# Side-chain substitutions in a minibinder against ThiS

The target is the thiamine biosynthesis protein ThiS from Oleispira: MKISINGISYEVDSSSSITQALEESNRSLAKQNNDQPNEQRKPNDFVIALNQTFVPRSQYSSTQLQDNDVIELLSPMAGG

The starting design is a minibinder of 78 residues: GWSVSVYDENGNEVAYAEAELAERASGEPVTVFEFEDKNGEVPLVVAVPPYMTEASLRRVRDEVAAFYPGHTVEIYEN

The two are predicted to dock like this:
Amino acid sequence: MKISINGISYEVDSSSSITQALEESNRSLAKQNNDQPNEQRKPNDFVIALNQTFVPRSQYSSTQLQDNDVIELLSPMAGG
Amino acid sequence: GWSVSVYDENGNEVAYAEAELAERASGEPVTVFEFEDKNGEVPLVVAVPPYMTEASLRRVRDEVAAFYPGHTVEIYEN
Repeated sequence: MKISINGISYEVDSSSSITQALEESNRSLAKQNNDQPNEQRKPNDFVIALNQTFVPRSQYSSTQLQDNDVIELLSPMAGG
Repeated sequence: GWSVSVYDENGNEVAYAEAELAERASGEPVTVFEFEDKNGEVPLVVAVPPYMTEASLRRVRDEVAAFYPGHTVEIYEN
């Protein structure tokens, strides 16, 4: 199934959670960099919204995705 | 910065959040309250525009009250 993370589409397994989709996106980004190590986006480093609704952190691994779901990762700002 | 404490009917604090400034993918800032319970879990997240206004405070209070019915909500600075 297809989902987007921060405006970029990814193909993920149809049983994917938010956590699993982010892991798949990391693998896709690593392949674009010729398998060189890069920054891995870890779920707990972000505040996550699914289809414009914020998801509590305790639910990242248990929230199942649907086809065409839209994930937004928000980065905490330094000093705040 | 802003803090929110949630108390049960016996006066025990059951959840707490501090305002955190976060950045959307677009670069737009947002103020986020992630409510941590005594088990270290975060069952509730409330987000408002940056710069706390009366409307933002009211929205935070309303969303917290909906998630924690019958609880006392205290919103305070520092």

The site centres on the target strand from Glu72 to Pro76 and the following Met77. Binder Leu21 and Ile23's position, initially a glutamate, are discussed below by their residues in each design. At the start, binder Leu21 and Glu23 form backbone hydrogen bonds with target Met77 and Ser75. Target Val47, Phe54, Pro56 and Leu74 offer nonpolar surface, while target Glu72 and Arg57 form salt bridges with binder Arg24 and Glu34, respectively.

All structures here are modelled, and every effect on binding is a prediction rather than a measurement. Each variant is made from the best design so far, called the reference.

## 1. Ala25 to Pro

In silico, Ala25 to Pro should raise affinity for the target. This loop residue keeps its contact with target Asn6 and trades a backbone hydrogen bond to target Glu72 for packing against it. Binder Val30 gains contact with target Leu74, and binder Val42 now bonds backbone to backbone with target Ser58. Proline may help by stiffening the loop, and the variant becomes the reference.

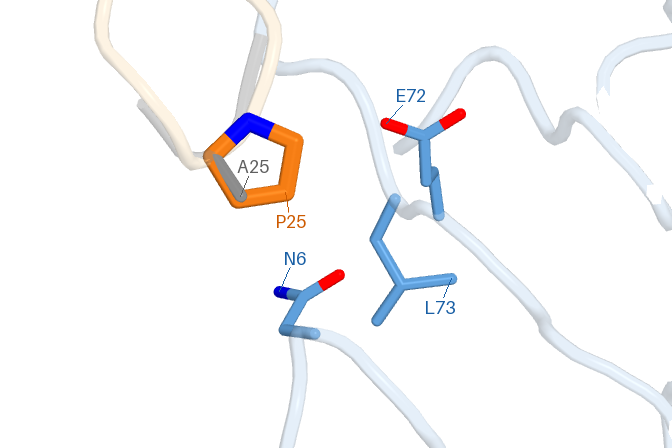
Ala25 to Pro, with the old side chain gray, the new one orange, and target Asn6, Glu72 and Leu73 blue. Throughout, dashed lines are the polar contacts of just the one model drawn; the text counts only contacts that most of the models share.

## 2. Glu23 to Ile and Pro43 to Val

When Glu23 to Ile and Pro43 to Val are introduced, the complex is predicted to be tighter. Position 23 retains its backbone bond to target Ser75 and its contact with target Met77. Position 43 stays peripheral, although binder Val42 now meets target Pro56. Both new residues are β-branched and plausibly suit their strands, but their contributions cannot be separated. Both are carried forward.

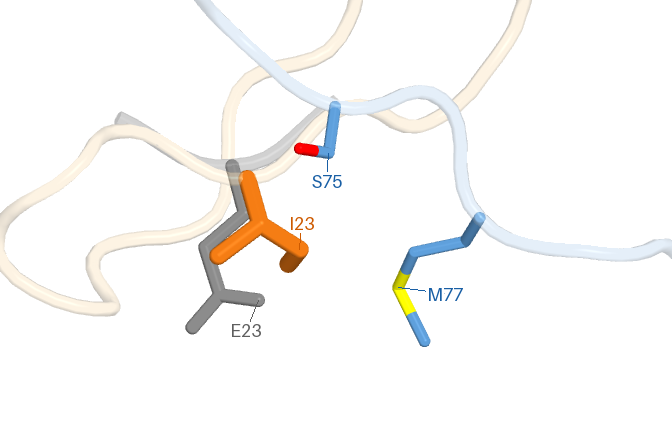
Glu23 to Ile, beside target Ser75 and Met77.

## 3. Pro25 to Tyr and Glu34 to Lys

Pro25 to Tyr with Glu34 to Lys is a large predicted regression from the reference. No reliable complex emerges. In the reference, Pro25 rests against target Asn6, Glu72 and Leu73, and Glu34 pairs with target Arg57. Tyrosine may crowd the former site, and lysine may repel the arginine.

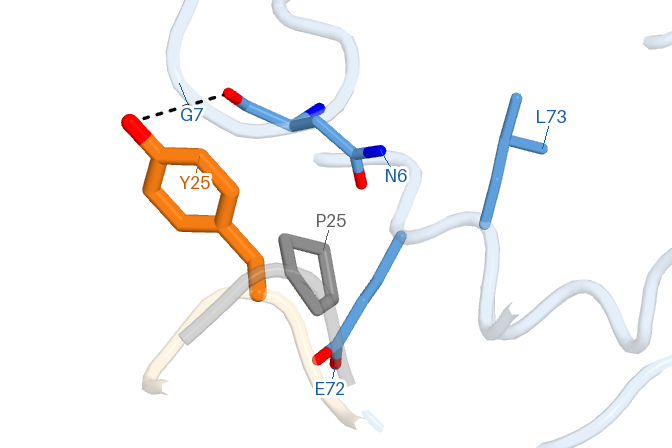
Pro25 to Tyr, beside target Asn6, Gly7, Glu72 and Leu73.

## 4. Pro25 to Val and Ala47 to Asn

The variant with Pro25 to Val and Ala47 to Asn shows a large loss in computed affinity. Its placement is uncertain. Valine removes the loop's ring constraint, and asparagine puts a polar amide where alanine touches target Phe54. Either could be responsible.

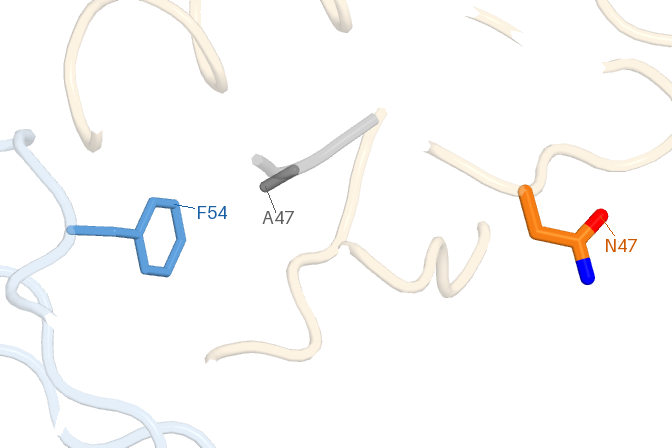
Ala47 to Asn, superposed on the reference pose beside target Phe54.

## 5. Val45 to Phe

Following Val45 to Phe, predicted affinity decreases sharply. The reference valine sits in a strand against target Phe54 and Pro56. The variant has no dependable pose, but this lone substitution suggests that there is too little room for an aromatic ring.

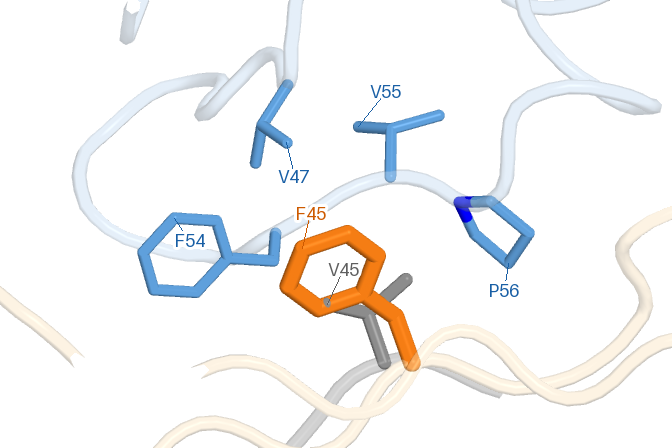
Val45 to Phe, beside target Val47, Phe54, Val55 and Pro56.

## 6. Ala22 to Met

In silico, Ala22 to Met should leave affinity about the same. Alanine contacts target Leu74, whereas methionine also reaches target Val47, Ser75 and Pro76. Binder Ile23 and Glu34 gain packing, while binder Val30 loses target Leu74. The cost of ordering a flexible side chain may offset the wider contact. The reference keeps alanine.

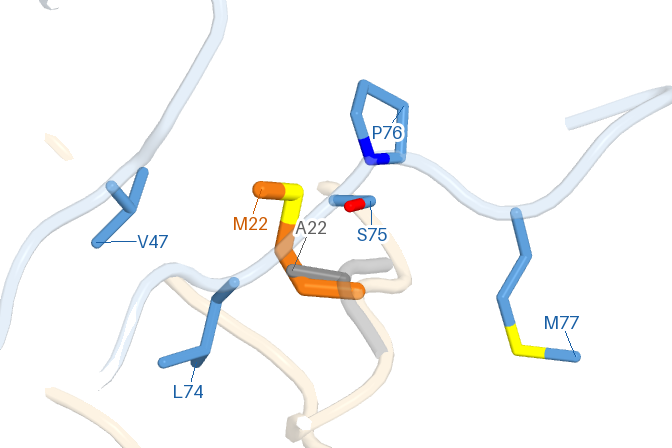
Ala22 to Met, beside target Val47, Leu74, Ser75, Pro76 and Met77.

## 7. Pro25 to Leu and Glu34 to Arg

With Pro25 to Leu and Glu34 to Arg, the complex is expected to be far weaker. Its geometry is unresolved. As in variant 3, the loop loses proline while a positive charge replaces the partner of target Arg57, so the two effects remain confounded.

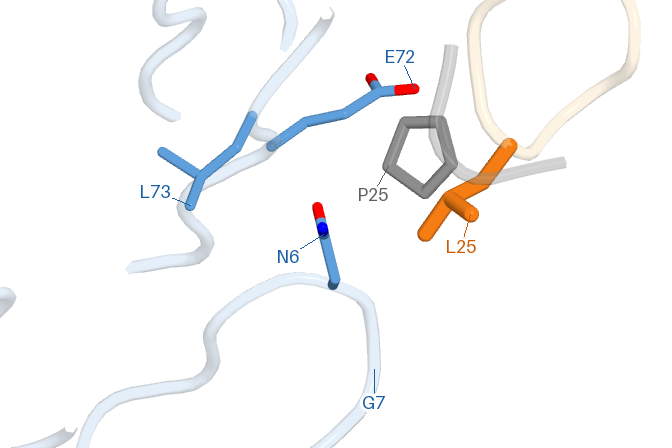
Pro25 to Leu, beside target Asn6, Gly7, Glu72 and Leu73.

## 8. Pro25 to Glu and Val43 to Ala

Pro25 to Glu with Val43 to Ala marks a steep computed decline from the reference. Glu25 hydrogen-bonds to target Asn6 but lacks proline's packing against target Glu72 and Leu73, perhaps because the two glutamates repel. Ala43 remains marginal, yet the bond between the backbones of binder Val42 and target Ser58 disappears.

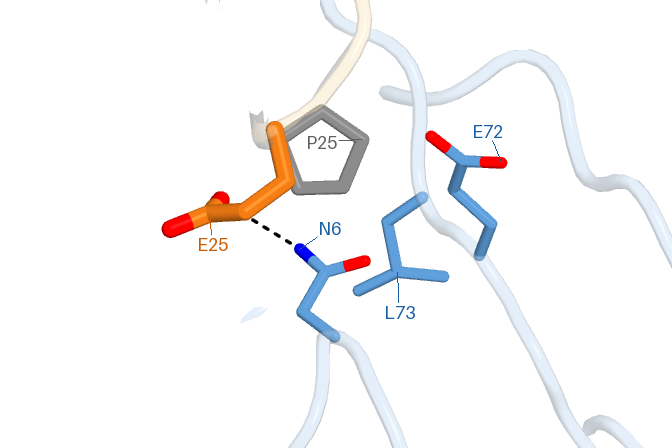
Pro25 to Glu, beside target Asn6, Glu72 and Leu73.

## 9. Glu41 to Tyr

The Glu41 to Tyr variant shows essentially no change in predicted affinity. Tyrosine lies against target Ser58, which glutamate only grazes. Covering a small polar residue from this loop apparently adds little, and the substitution is not kept.

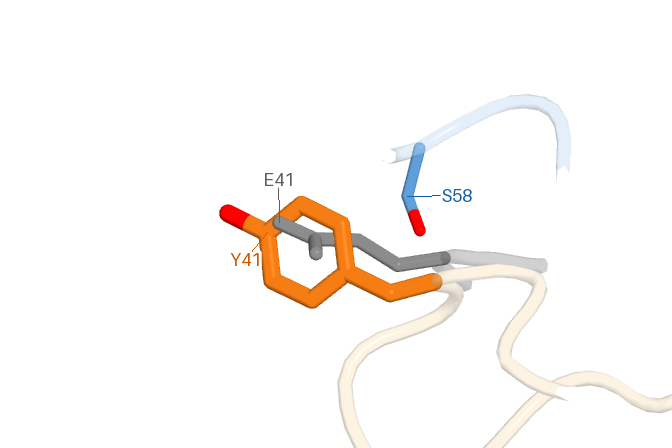
Glu41 to Tyr, beside target Ser58.

## 10. Leu21 to Phe and Arg24 to Leu

After Leu21 to Phe and Arg24 to Leu, modelled affinity falls steeply. The binder cannot be placed reliably. Leucine cannot reproduce the salt bridge from Arg24 to target Glu72, and phenylalanine may fit poorly against target Met77.

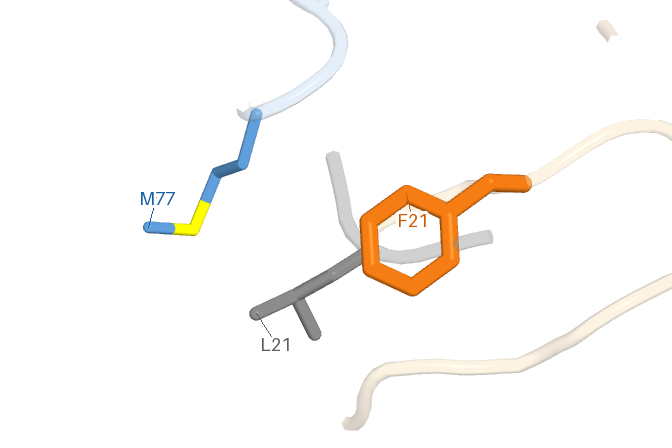
Leu21 to Phe, superposed on the reference pose beside target Met77.

## 11. Pro25 to Val and Glu41 to Asp

In silico, Pro25 to Val with Glu41 to Asp should lower affinity greatly. No trustworthy pose results. Because Glu41 hardly reaches the target and tolerates tyrosine, the loss of proline is the likelier cause, although aspartate is not tested alone.

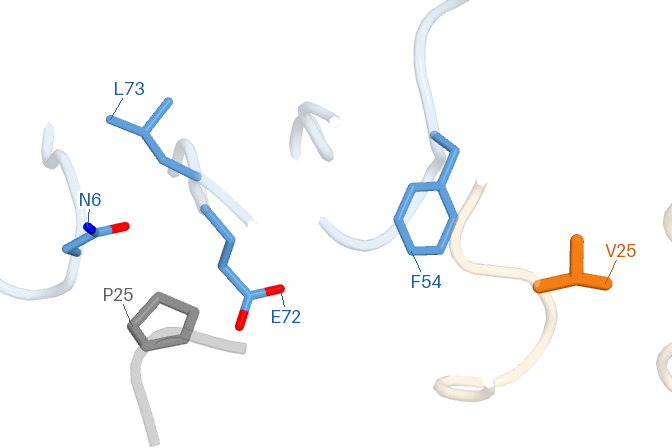
Pro25 to Val, superposed on the reference pose beside target Asn6, Phe54, Glu72 and Leu73.

## 12. Leu21 to Gln and Val43 to Ala

When Leu21 to Gln and Val43 to Ala are introduced, the modelled complex is weaker. Gln21 preserves both the backbone bond and the packing with target Met77. Binder Val42 again loses its bond to the backbone of target Ser58, as in variant 8, suggesting that Val43 supports its neighbour.

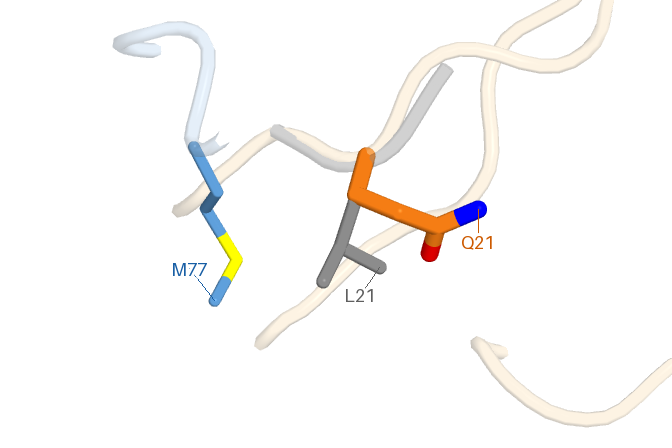
Leu21 to Gln, beside target Met77.

## 13. Glu34 to Ser and Ala47 to Phe

Glu34 to Ser with Ala47 to Phe is a severe predicted regression. Without a credible pose, the reasons are inferred from the reference: serine forfeits the salt bridge to target Arg57, and the new ring may collide with target Phe54.

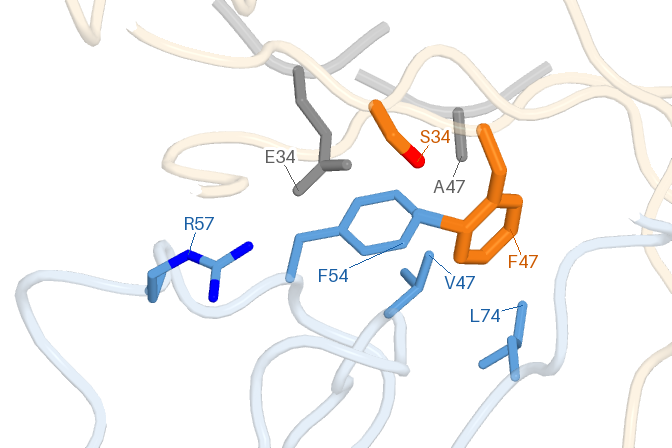
Ala47 to Phe and Glu34 to Ser, beside target Val47, Phe54, Arg57 and Leu74.

## 14. Ile23 to Pro and Glu34 to Asp

The variant with Ile23 to Pro and Glu34 to Asp suffers a large loss in expected affinity. Its binding mode is undetermined. Proline has no amide hydrogen and may disrupt strand pairing at target Ser75. Aspartate keeps the charge but may be too short to reach target Arg57.

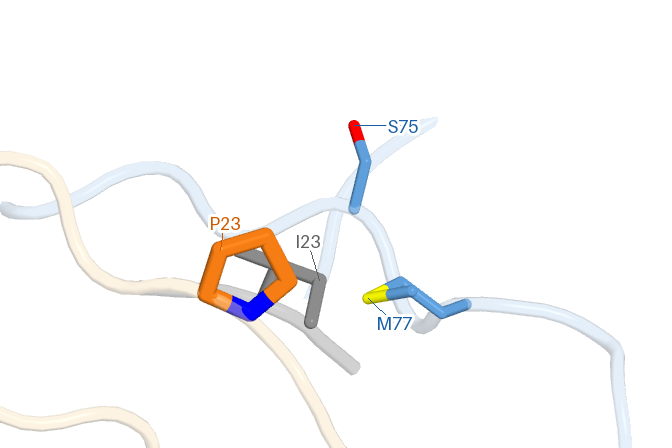
Ile23 to Pro, beside target Ser75 and Met77.

## 15. Ile23 to His and Pro25 to Leu

Following Ile23 to His and Pro25 to Leu, computed affinity decreases. His23 maintains the contacts with target Ser75 and Met77, but Leu25 touches only target Asn6, and binder Val30 loses target Leu74. Since Leu25 permits a defined pose here, Arg34 probably contributes to the larger decline in variant 7.

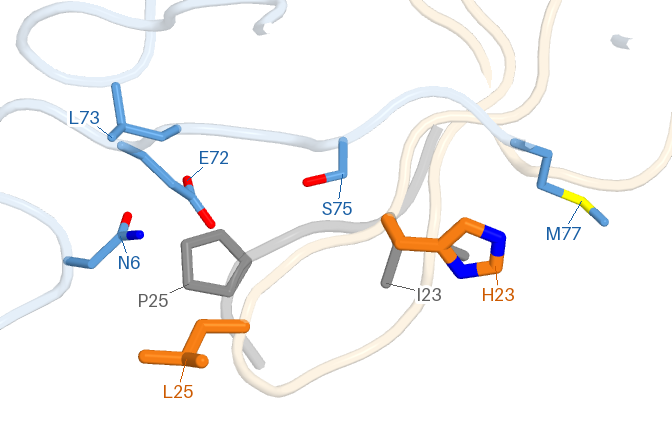
Ile23 to His and Pro25 to Leu, beside target Asn6, Glu72, Leu73, Ser75 and Met77.

## 16. Ala22 to Phe and Val30 to Leu

In silico, Ala22 to Phe with Val30 to Leu should raise affinity. Phe22 spreads across target Val47, Leu74, Ser75 and Pro76, while Leu30 only brushes target Phe54 and Leu74. Binder Ile23 gains packing with target Ser75, and binder Glu34 with target Val47. Met22 reaches the same residues without benefit, so contacts alone do not explain the gain. The more rigid ring may fit better, or Leu30 may contribute. Both enter the reference.

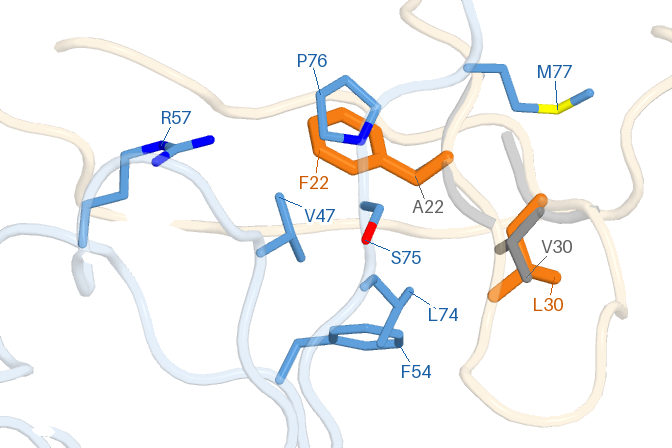
Ala22 to Phe and Val30 to Leu, beside target Val47, Phe54, Arg57 and Leu74 through Met77.

## 17. Leu21 to His and Leu44 to Ile

With Leu21 to His and Leu44 to Ile, the predicted complex is much weaker. No convincing arrangement is found. Histidine is a more polar partner for target Met77. Leu44 scarcely contacts target Pro56, so any effect of isoleucine may act through the binder's fold.

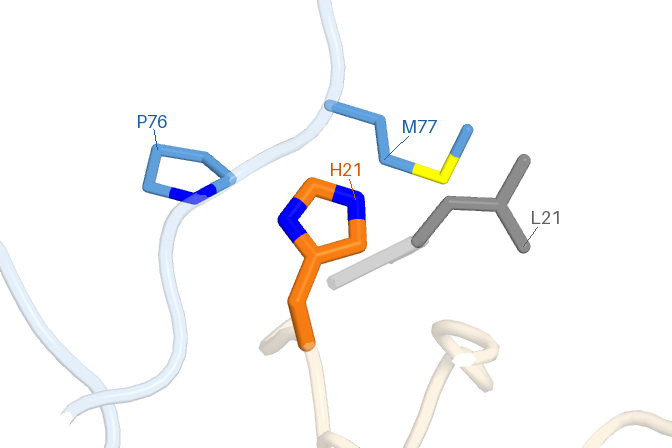
Leu21 to His, superposed on the reference pose beside target Pro76 and Met77.

## The resulting design and the preferences of the site

The best design is variant 16, which is predicted to bind far better than the start. It carries Ala22 to Phe, Glu23 to Ile, Ala25 to Pro, Val30 to Leu and Pro43 to Val.

Its sequence is: GWSVSVYDENGNEVAYAEAELFIRPSGEPLTVFEFEDKNGEVVLVVAVPPYMTEASLRRVRDEVAAFYPGHTVEIYEN

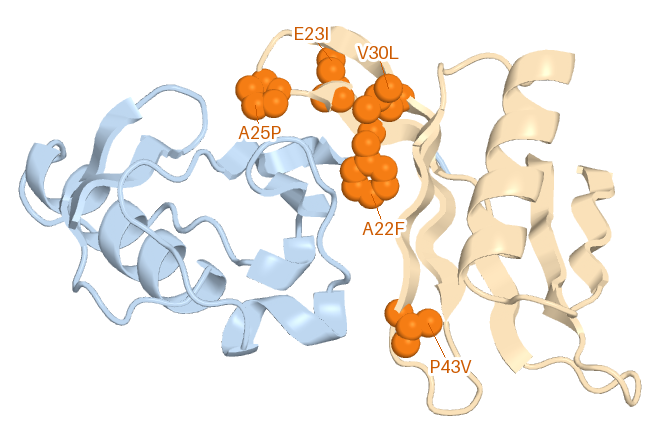
The final complex, with the target pale blue, the binder pale orange and the side chains that differ from the start as orange spheres.

The predictions favor a binder strand that pairs with the backbone of target Ser75 and Met77 and bears hydrophobic side chains at positions 21 to 23, with Phe22 accompanied by Leu30. They favor proline at binder position 25, against target Asn6, Glu72 and Leu73, and retention of binder Arg24 and Glu34 opposite target Glu72 and Arg57. Compact nonpolar residues at binder positions 32, 42, 45 and 47 cover target Val47, Phe54 and Pro56, with binder Val43 apparently supporting the nearby backbone bond to target Ser58.

The clearest feature to avoid is aromatic bulk at binder position 45. Paired substitutions also argue, less directly, against replacing binder Leu21 or Pro25, placing proline at 23, enlarging 47, or disturbing either salt bridge.